# A minibinder against an archaeal ArnR1-like protein

The surface that the binder covered was rich in lysine and arginine, with nonpolar side chains among them, and spanned both helices and loops. It belonged to the target, an ArnR1-like winged helix-turn-helix domain-containing protein from Archaea. Nothing was measured: all structures and outcomes here were computed.

Target sequence: MDEGFILANKFRRVIFDELVSGETDIKRIWKKNRMIPRVAQRIIDEFISGGIVEKKGNTYVFTEEGKKLVETIGK

Starting binder sequence: MSLEEGVKELKRLKREKGKKSDDEEEKEVVRKLLEDNPDWVRENGKVFSDMSKDKQKEVIKEVYEEDEEWGEILAILMLAVLKSQ

Predicted starting complex, target first:
Amino acid sequence: MDEGFILANKFRRVIFDELVSGETDIKRIWKKNRMIPRVAQRIIDEFISGGIVEKKGNTYVFTEEGKKLVETIGK
Amino acid sequence: MSLEEGVKELKRLKREKGKKSDDEEEKEVVRKLLEDNPDWVRENGKVFSDMSKDKQKEVIKEVYEEDEEWGEILAILMLAVLKSQ
Repeated sequence: MDEGFILANKFRRVIFDELVSGETDIKRIWKKNRMIPRVAQRIIDEFISGGIVEKKGNTYVFTEEGKKLVETIGK
Repeated sequence: MSLEEGVKELKRLKREKGKKSDDEEEKEVVRKLLEDNPDWVRENGKVFSDMSKDKQKEVIKEVYEEDEEWGEILAILMLAVLKSQ
């Protein structure tokens, strides 16, 4: 998954930035950002399918590939 | 008007006016909020409007259970979205 995919959609950027900040709870993400839950879940599922996020129990965290992308976008 | 500014204004209006008014001020805030936030309407509003009525009710209930004020405001916003379709 490349940075262009994330930067092309405002809500992909929002969720990506929440994960960068250390937030792992999708409920907190969609509450704070005024999204409906299905939109937030769809974007999280896209990040999982793209290999940059993984589900650990009830939380979502970056994979090693995802951490590299964080460094790239942060530049 | 940002989405969060609009949500805060709607919370203020509901707190001050409650059920005592047929609120033209509330309707105008809703209209402005949706007009000024097209990305939100495209991503959240359209996804909601394409759901069945049963799923729409489930979404509102889910949001309401996590944040009652946001759930109430979301219902108002989505009613306006559905009327505009």

On the target, helices supplied Lys10, Phe11, Lys27, Trp30, Lys31, Pro37, Arg38, Val39 and Arg42, while loops supplied Asn9, Arg34, Met35 and Ile36. The 85-residue binder met this surface mainly through helices 3 and 4, with further contacts from helices 1 and 5. Each trial mutated the running best, initially the starting design, and was compared with it.

## Trial 1: Glu66Asp

Had Glu66Asp been made in the laboratory, binding would have been compromised, according to the prediction. In binder helix 4, Glu66 formed a salt bridge with target Lys27 and lay against Trp30 and Lys31. Aspartate, one methylene shorter, kept the bridge but lost Trp30, as did binder Val63. Reach therefore seemed to matter as well as charge.

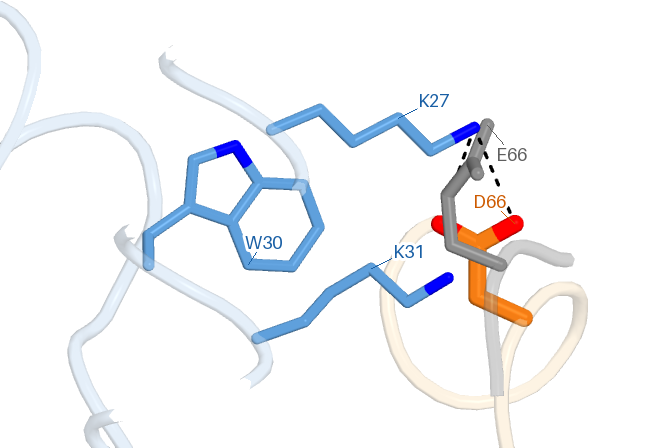
Glu66Asp near target Lys27, Trp30 and Lys31, with the old side chain gray, the new one orange and target residues blue. Dashes in these pictures mark polar contacts in a single prediction; the discussion ignores those that don't recur across predictions.

## Trial 2: Glu4Tyr

After Glu4Tyr, the binder showed a loss in predicted affinity. Glu4, in binder helix 1, had paired with target Arg34, whereas the neutral tyrosine found no lasting partner. New contacts elsewhere, including a salt bridge from binder Glu58 to target Arg38, apparently did not compensate. The starting design remained the running best.

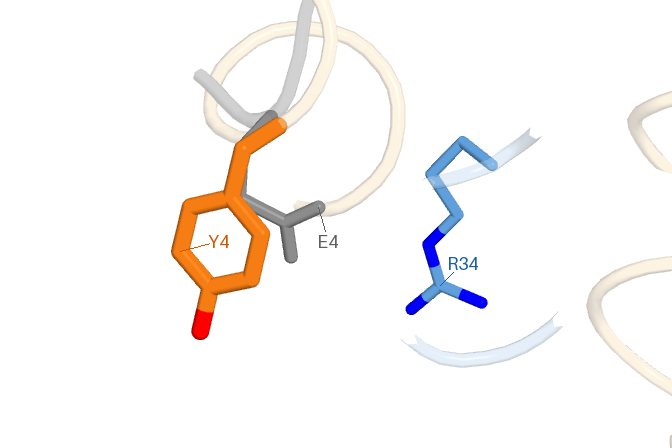
Glu4Tyr beside target Arg34.

## Trial 3: Val47Thr

The affinity prediction for Val47Thr was an improvement over the running best. In binder helix 3, valine touched target Ile36 and Val39. Threonine kept both, reached Arg38 and formed a hydrogen bond with Arg42. Its valine-like shape, with a hydroxyl replacing a methyl, probably suited this border between nonpolar and charged surface. The mutation was carried forward.

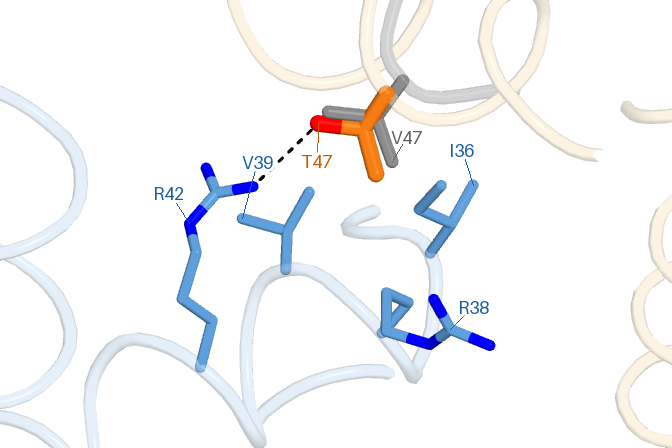
Val47Thr among target Ile36, Arg38, Val39 and Arg42.

## Trial 4: Glu43Gln

When Glu43Gln was applied, modelled binding weakened. In the running best, Glu43 of helix 3 hydrogen-bonded to target Asn9, rested on Phe11 and Val39, and formed a salt bridge with Arg42. Glutamine preserved everything but the bridge. Because the two side chains are nearly the same size, the loss pointed to the negative charge.

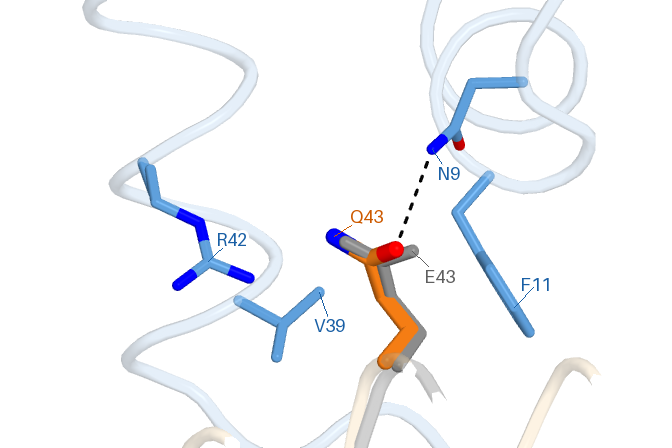
Glu43Gln with target Asn9, Phe11, Val39 and Arg42.

## Trial 5: Asn44Val

With Asn44Val applied, predicted binding was greatly reduced. Asn44, in binder helix 3, had touched target Ile36 and hydrogen-bonded to its backbone. A valine side chain cannot make that bond, which offered a plausible cause, although the variant could not be placed reliably enough to inspect its contacts.

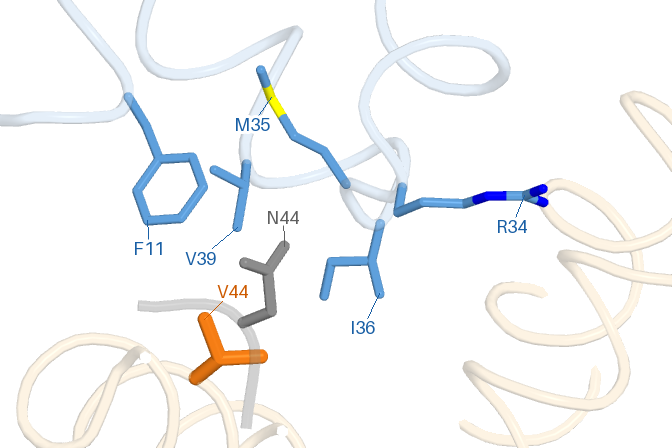
Asn44Val laid onto the earlier design's pose, with target Phe11, Arg34, Met35, Ile36 and Val39.

## Trial 6: Leu3Tyr

Leu3Tyr, if made, was expected to compromise binding severely. Leu3 of binder helix 1 had leaned on target Arg34, and with tyrosine no dependable complex emerged. The larger, rigid ring may have fitted poorly beside the arginine or within the binder itself.

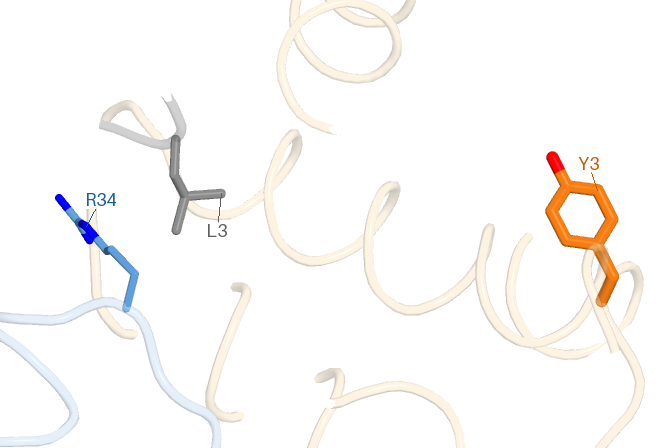
Leu3Tyr superimposed on the earlier design's pose, beside target Arg34.

## Trial 7: Glu26Phe/Lys55Glu

After Glu26Phe/Lys55Glu, the binder showed a gain in computed affinity. Lys55, in binder helix 4, had held a positive charge near target Arg38, and glutamate turned that repulsion into a salt bridge. Binder position 26, in helix 2, made no persistent target contact before or after. The charge reversal was the likelier explanation, but neither mutation was tested alone. Both were carried forward.

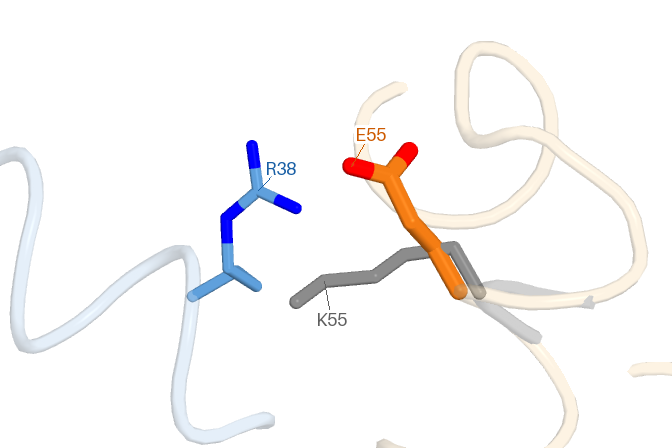
Lys55Glu beside target Arg38.

## Trial 8: Met51Leu/Trp70Leu

For Met51Leu/Trp70Leu, the affinity prediction was a steep decline. Binder Met51, in a loop, lay against target Arg38, and binder Trp70, in helix 5, against target Arg34. The leucines kept those partners, though binder Glu43 lost touch with target Val39. These small shifts did not readily explain so large a drop, and neither mutation could be singled out.

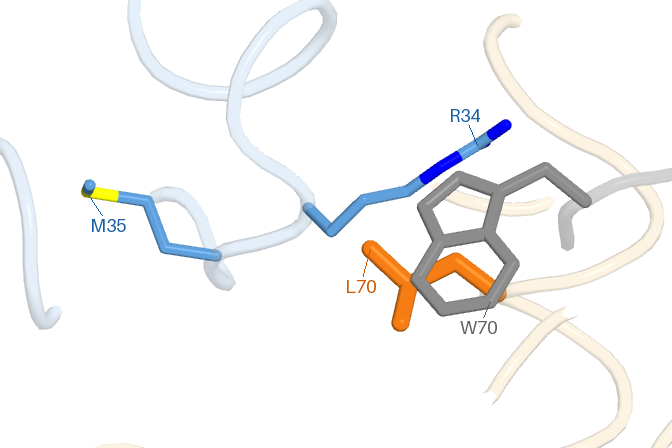
Trp70Leu with target Arg34 and Met35.

## Trial 9: Leu77Ile

When Leu77Ile was applied, predicted binding persisted essentially unchanged. Neither side chain at this position in binder helix 5 engaged the target consistently, so exchanging the isomers presumably left the interface alone. The running best kept leucine.

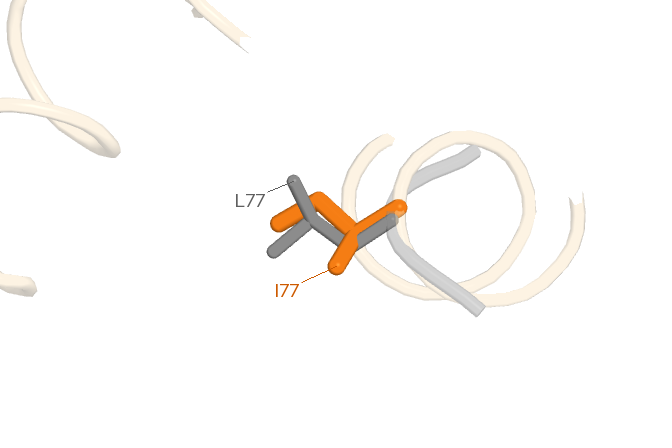
Leu77Ile, with no target residue near enough to be drawn.

## Trial 10: Glu43Ala

With Glu43Ala in place, modelled binding was sharply reduced. Alanine still touched target Phe11 but gave up the hydrogen bond to Asn9, the contact with Val39 and the salt bridge to Arg42. Binder Asp39 newly met target Lys10. The loss exceeded that with glutamine, suggesting that glutamate's length and hydrogen bonding contributed alongside its charge.

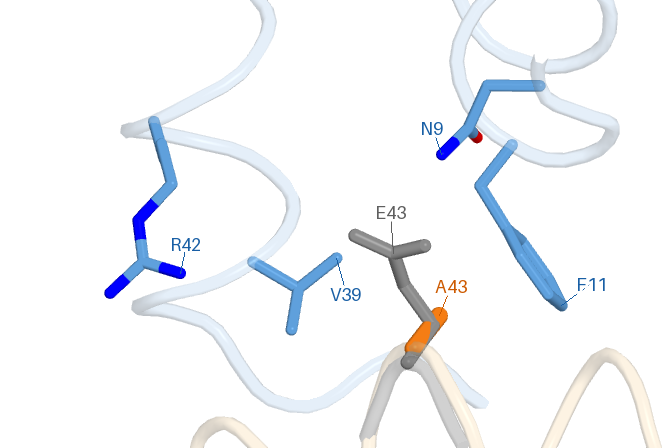
Glu43Ala with target Asn9, Phe11, Val39 and Arg42.

## Trial 11: Val59Thr

Making Val59Thr was predicted to improve binding. In the running best, Val59 of helix 4 only grazed target Ile36, Pro37 and Arg38, and threonine grazed just Ile36 and Pro37. The contacts did not explain the gain, although a more polar residue may have suited the edge of the interface. The mutation was carried forward.

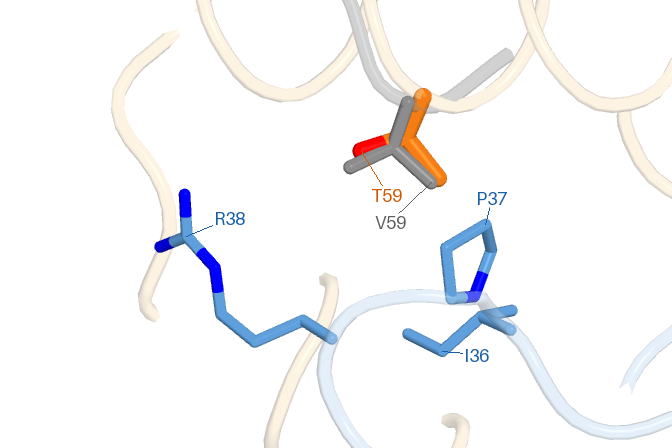
Val59Thr near target Ile36, Pro37 and Arg38.

## Trial 12: Trp40Glu

After Trp40Glu, the binder showed a large loss in predicted affinity. Trp40, in binder helix 3, had rested against target Phe11 and hydrogen-bonded to the backbone of Arg34. Glutamate offers neither a broad nonpolar face nor the indole's hydrogen-bond donor. Losing both may explain why the variant had no well-defined placement, despite a charge opposite to that of the site.

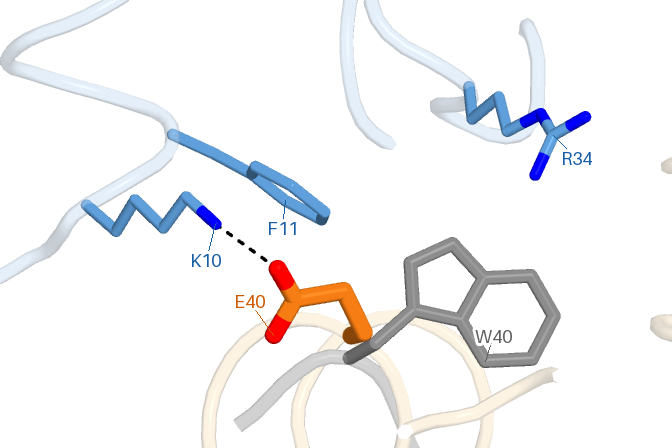
Trp40Glu with target Lys10, Phe11 and Arg34.

## Trial 13: Asp67Trp

The computed affinity for Asp67Trp fell far below that of the running best. Asp67, in a binder loop, had only brushed target Arg34, and the variant's position on the target was uncertain. So light a contact explained little. Aspartate may have supported the loop, or tryptophan may have crowded its neighbours.

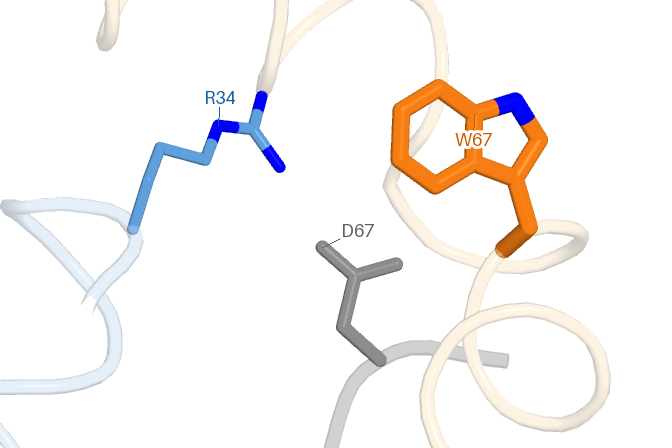
Asp67Trp laid onto the earlier design's pose, near target Arg34.

## Trial 14: Trp70Thr

When Trp70Thr was introduced, predicted binding weakened. The binder's tryptophan had lain against target Arg34, whereas threonine hydrogen-bonded to it and touched Lys31. Binder Val7 and Leu74 also gained contact with target Arg34, but binder Glu66 lost its salt bridge to target Lys31. The new contacts seemingly could not replace that bridge and a broad ring against the arginine.

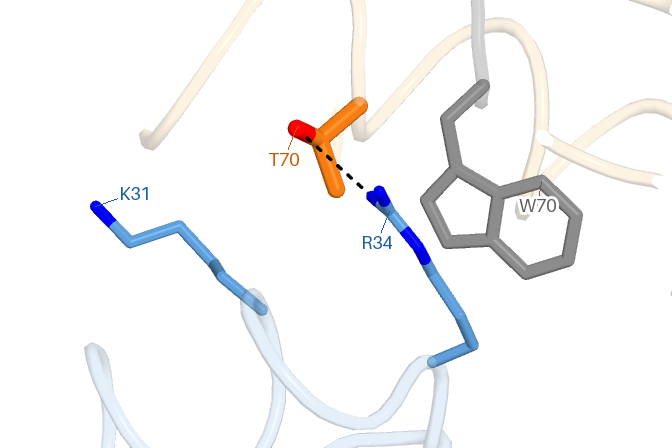
Trp70Thr with target Lys31 and Arg34.

## Trial 15: Thr47Glu/Trp70Ala

With Thr47Glu/Trp70Ala applied, expected binding was greatly reduced. At binder position 47, glutamate exchanged the hydrogen bond to target Arg42 for a salt bridge but lost Ile36. At binder position 70, alanine no longer held contact with target Arg34. The mutations' effects could not be separated, but a new charge pair apparently did not offset the lost packing.

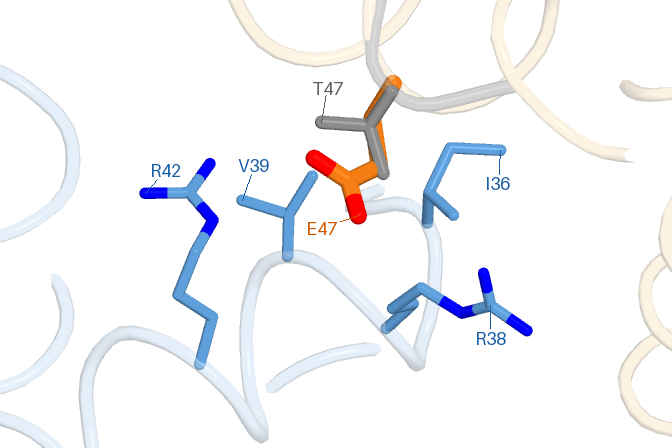
Thr47Glu among target Ile36, Arg38, Val39 and Arg42.

## Trial 16: Glu66Asp/Gly71Met

Glu66Asp/Gly71Met, if made, was predicted to compromise binding heavily. By now binder Glu66 lay along target Lys27, Trp30 and Lys31, forming salt bridges with the lysines. Aspartate sustained none of this, and binder Glu62 also lost target Trp30. Binder position 71, in helix 5, had no regular target partner as either residue. The shorter acid had already fared worse alone in the starting design, and methionine's bulk may have further disturbed the binder's helices.

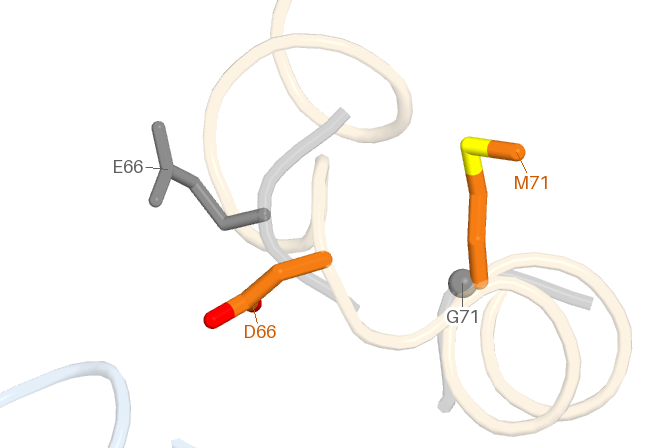
Glu66Asp/Gly71Met, with the old binder laid onto the new pose and no target residue close enough to be drawn.

## Trial 17: Asp39Tyr

After Asp39Tyr, the binder showed a major loss in modelled affinity. Asp39, in binder helix 3, had made only glancing contact with target Lys10 and Phe11, and the variant yielded no trustworthy complex. Removing an acid near a lysine or adding a bulky ring could have been responsible, but the contacts left the cause open.

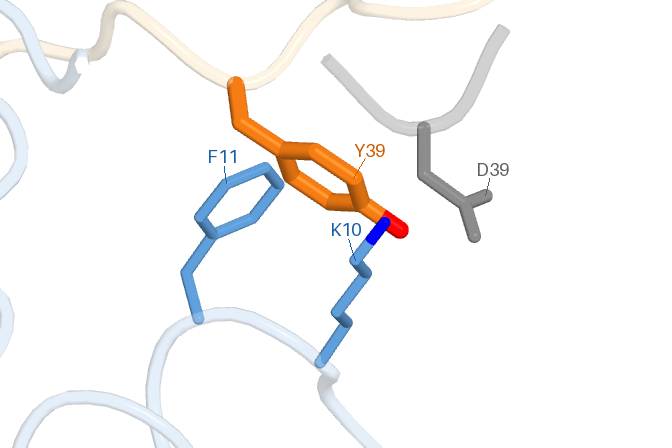
Asp39Tyr superimposed on the earlier design's pose, near target Lys10 and Phe11.

## The final design: Glu26Phe/Val47Thr/Lys55Glu/Val59Thr

The best design overall combined the mutations from trials 3, 7 and 11. It was predicted to bind far better than the starting design, and its interface was modelled with confidence.

Final binder sequence: MSLEEGVKELKRLKREKGKKSDDEEFKEVVRKLLEDNPDWVRENGKTFSDMSKDEQKETIKEVYEEDEEWGEILAILMLAVLKSQ

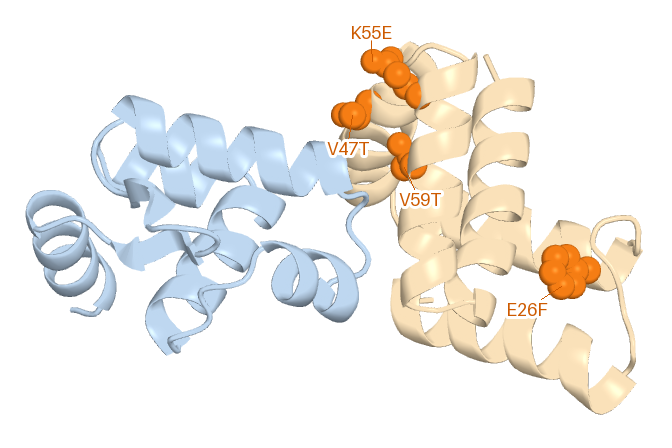
The whole final complex, with the target pale blue, the binder pale orange and side chains that differ from the start as orange spheres.

## What this target wanted from a binder

The predictions favoured a centre built on binder helix 3. This called for a large aromatic at position 40 against target Phe11, glutamate at 43 for target Asn9 and Arg42, and asparagine at 44 for the backbone of target Ile36. At 47, a small hydroxyl-bearing side chain could both pack and reach target Arg42.

Around that centre, they favoured glutamates facing the target's positive charges: binder position 4 at Arg34, 66 at Lys27 and Lys31, and probably 55 at Arg38. Leucine at binder position 3 and tryptophan at 70 were preferred against target Arg34, as was threonine at 59 for less evident reasons.

The changes to avoid were shortening or neutralizing the interface glutamates, removing side chains that bonded to the target's backbone, shrinking binder Trp70, and placing bulky aromatics at binder positions 3, 39 or 67. Even residues that scarcely met the target were not necessarily free to change.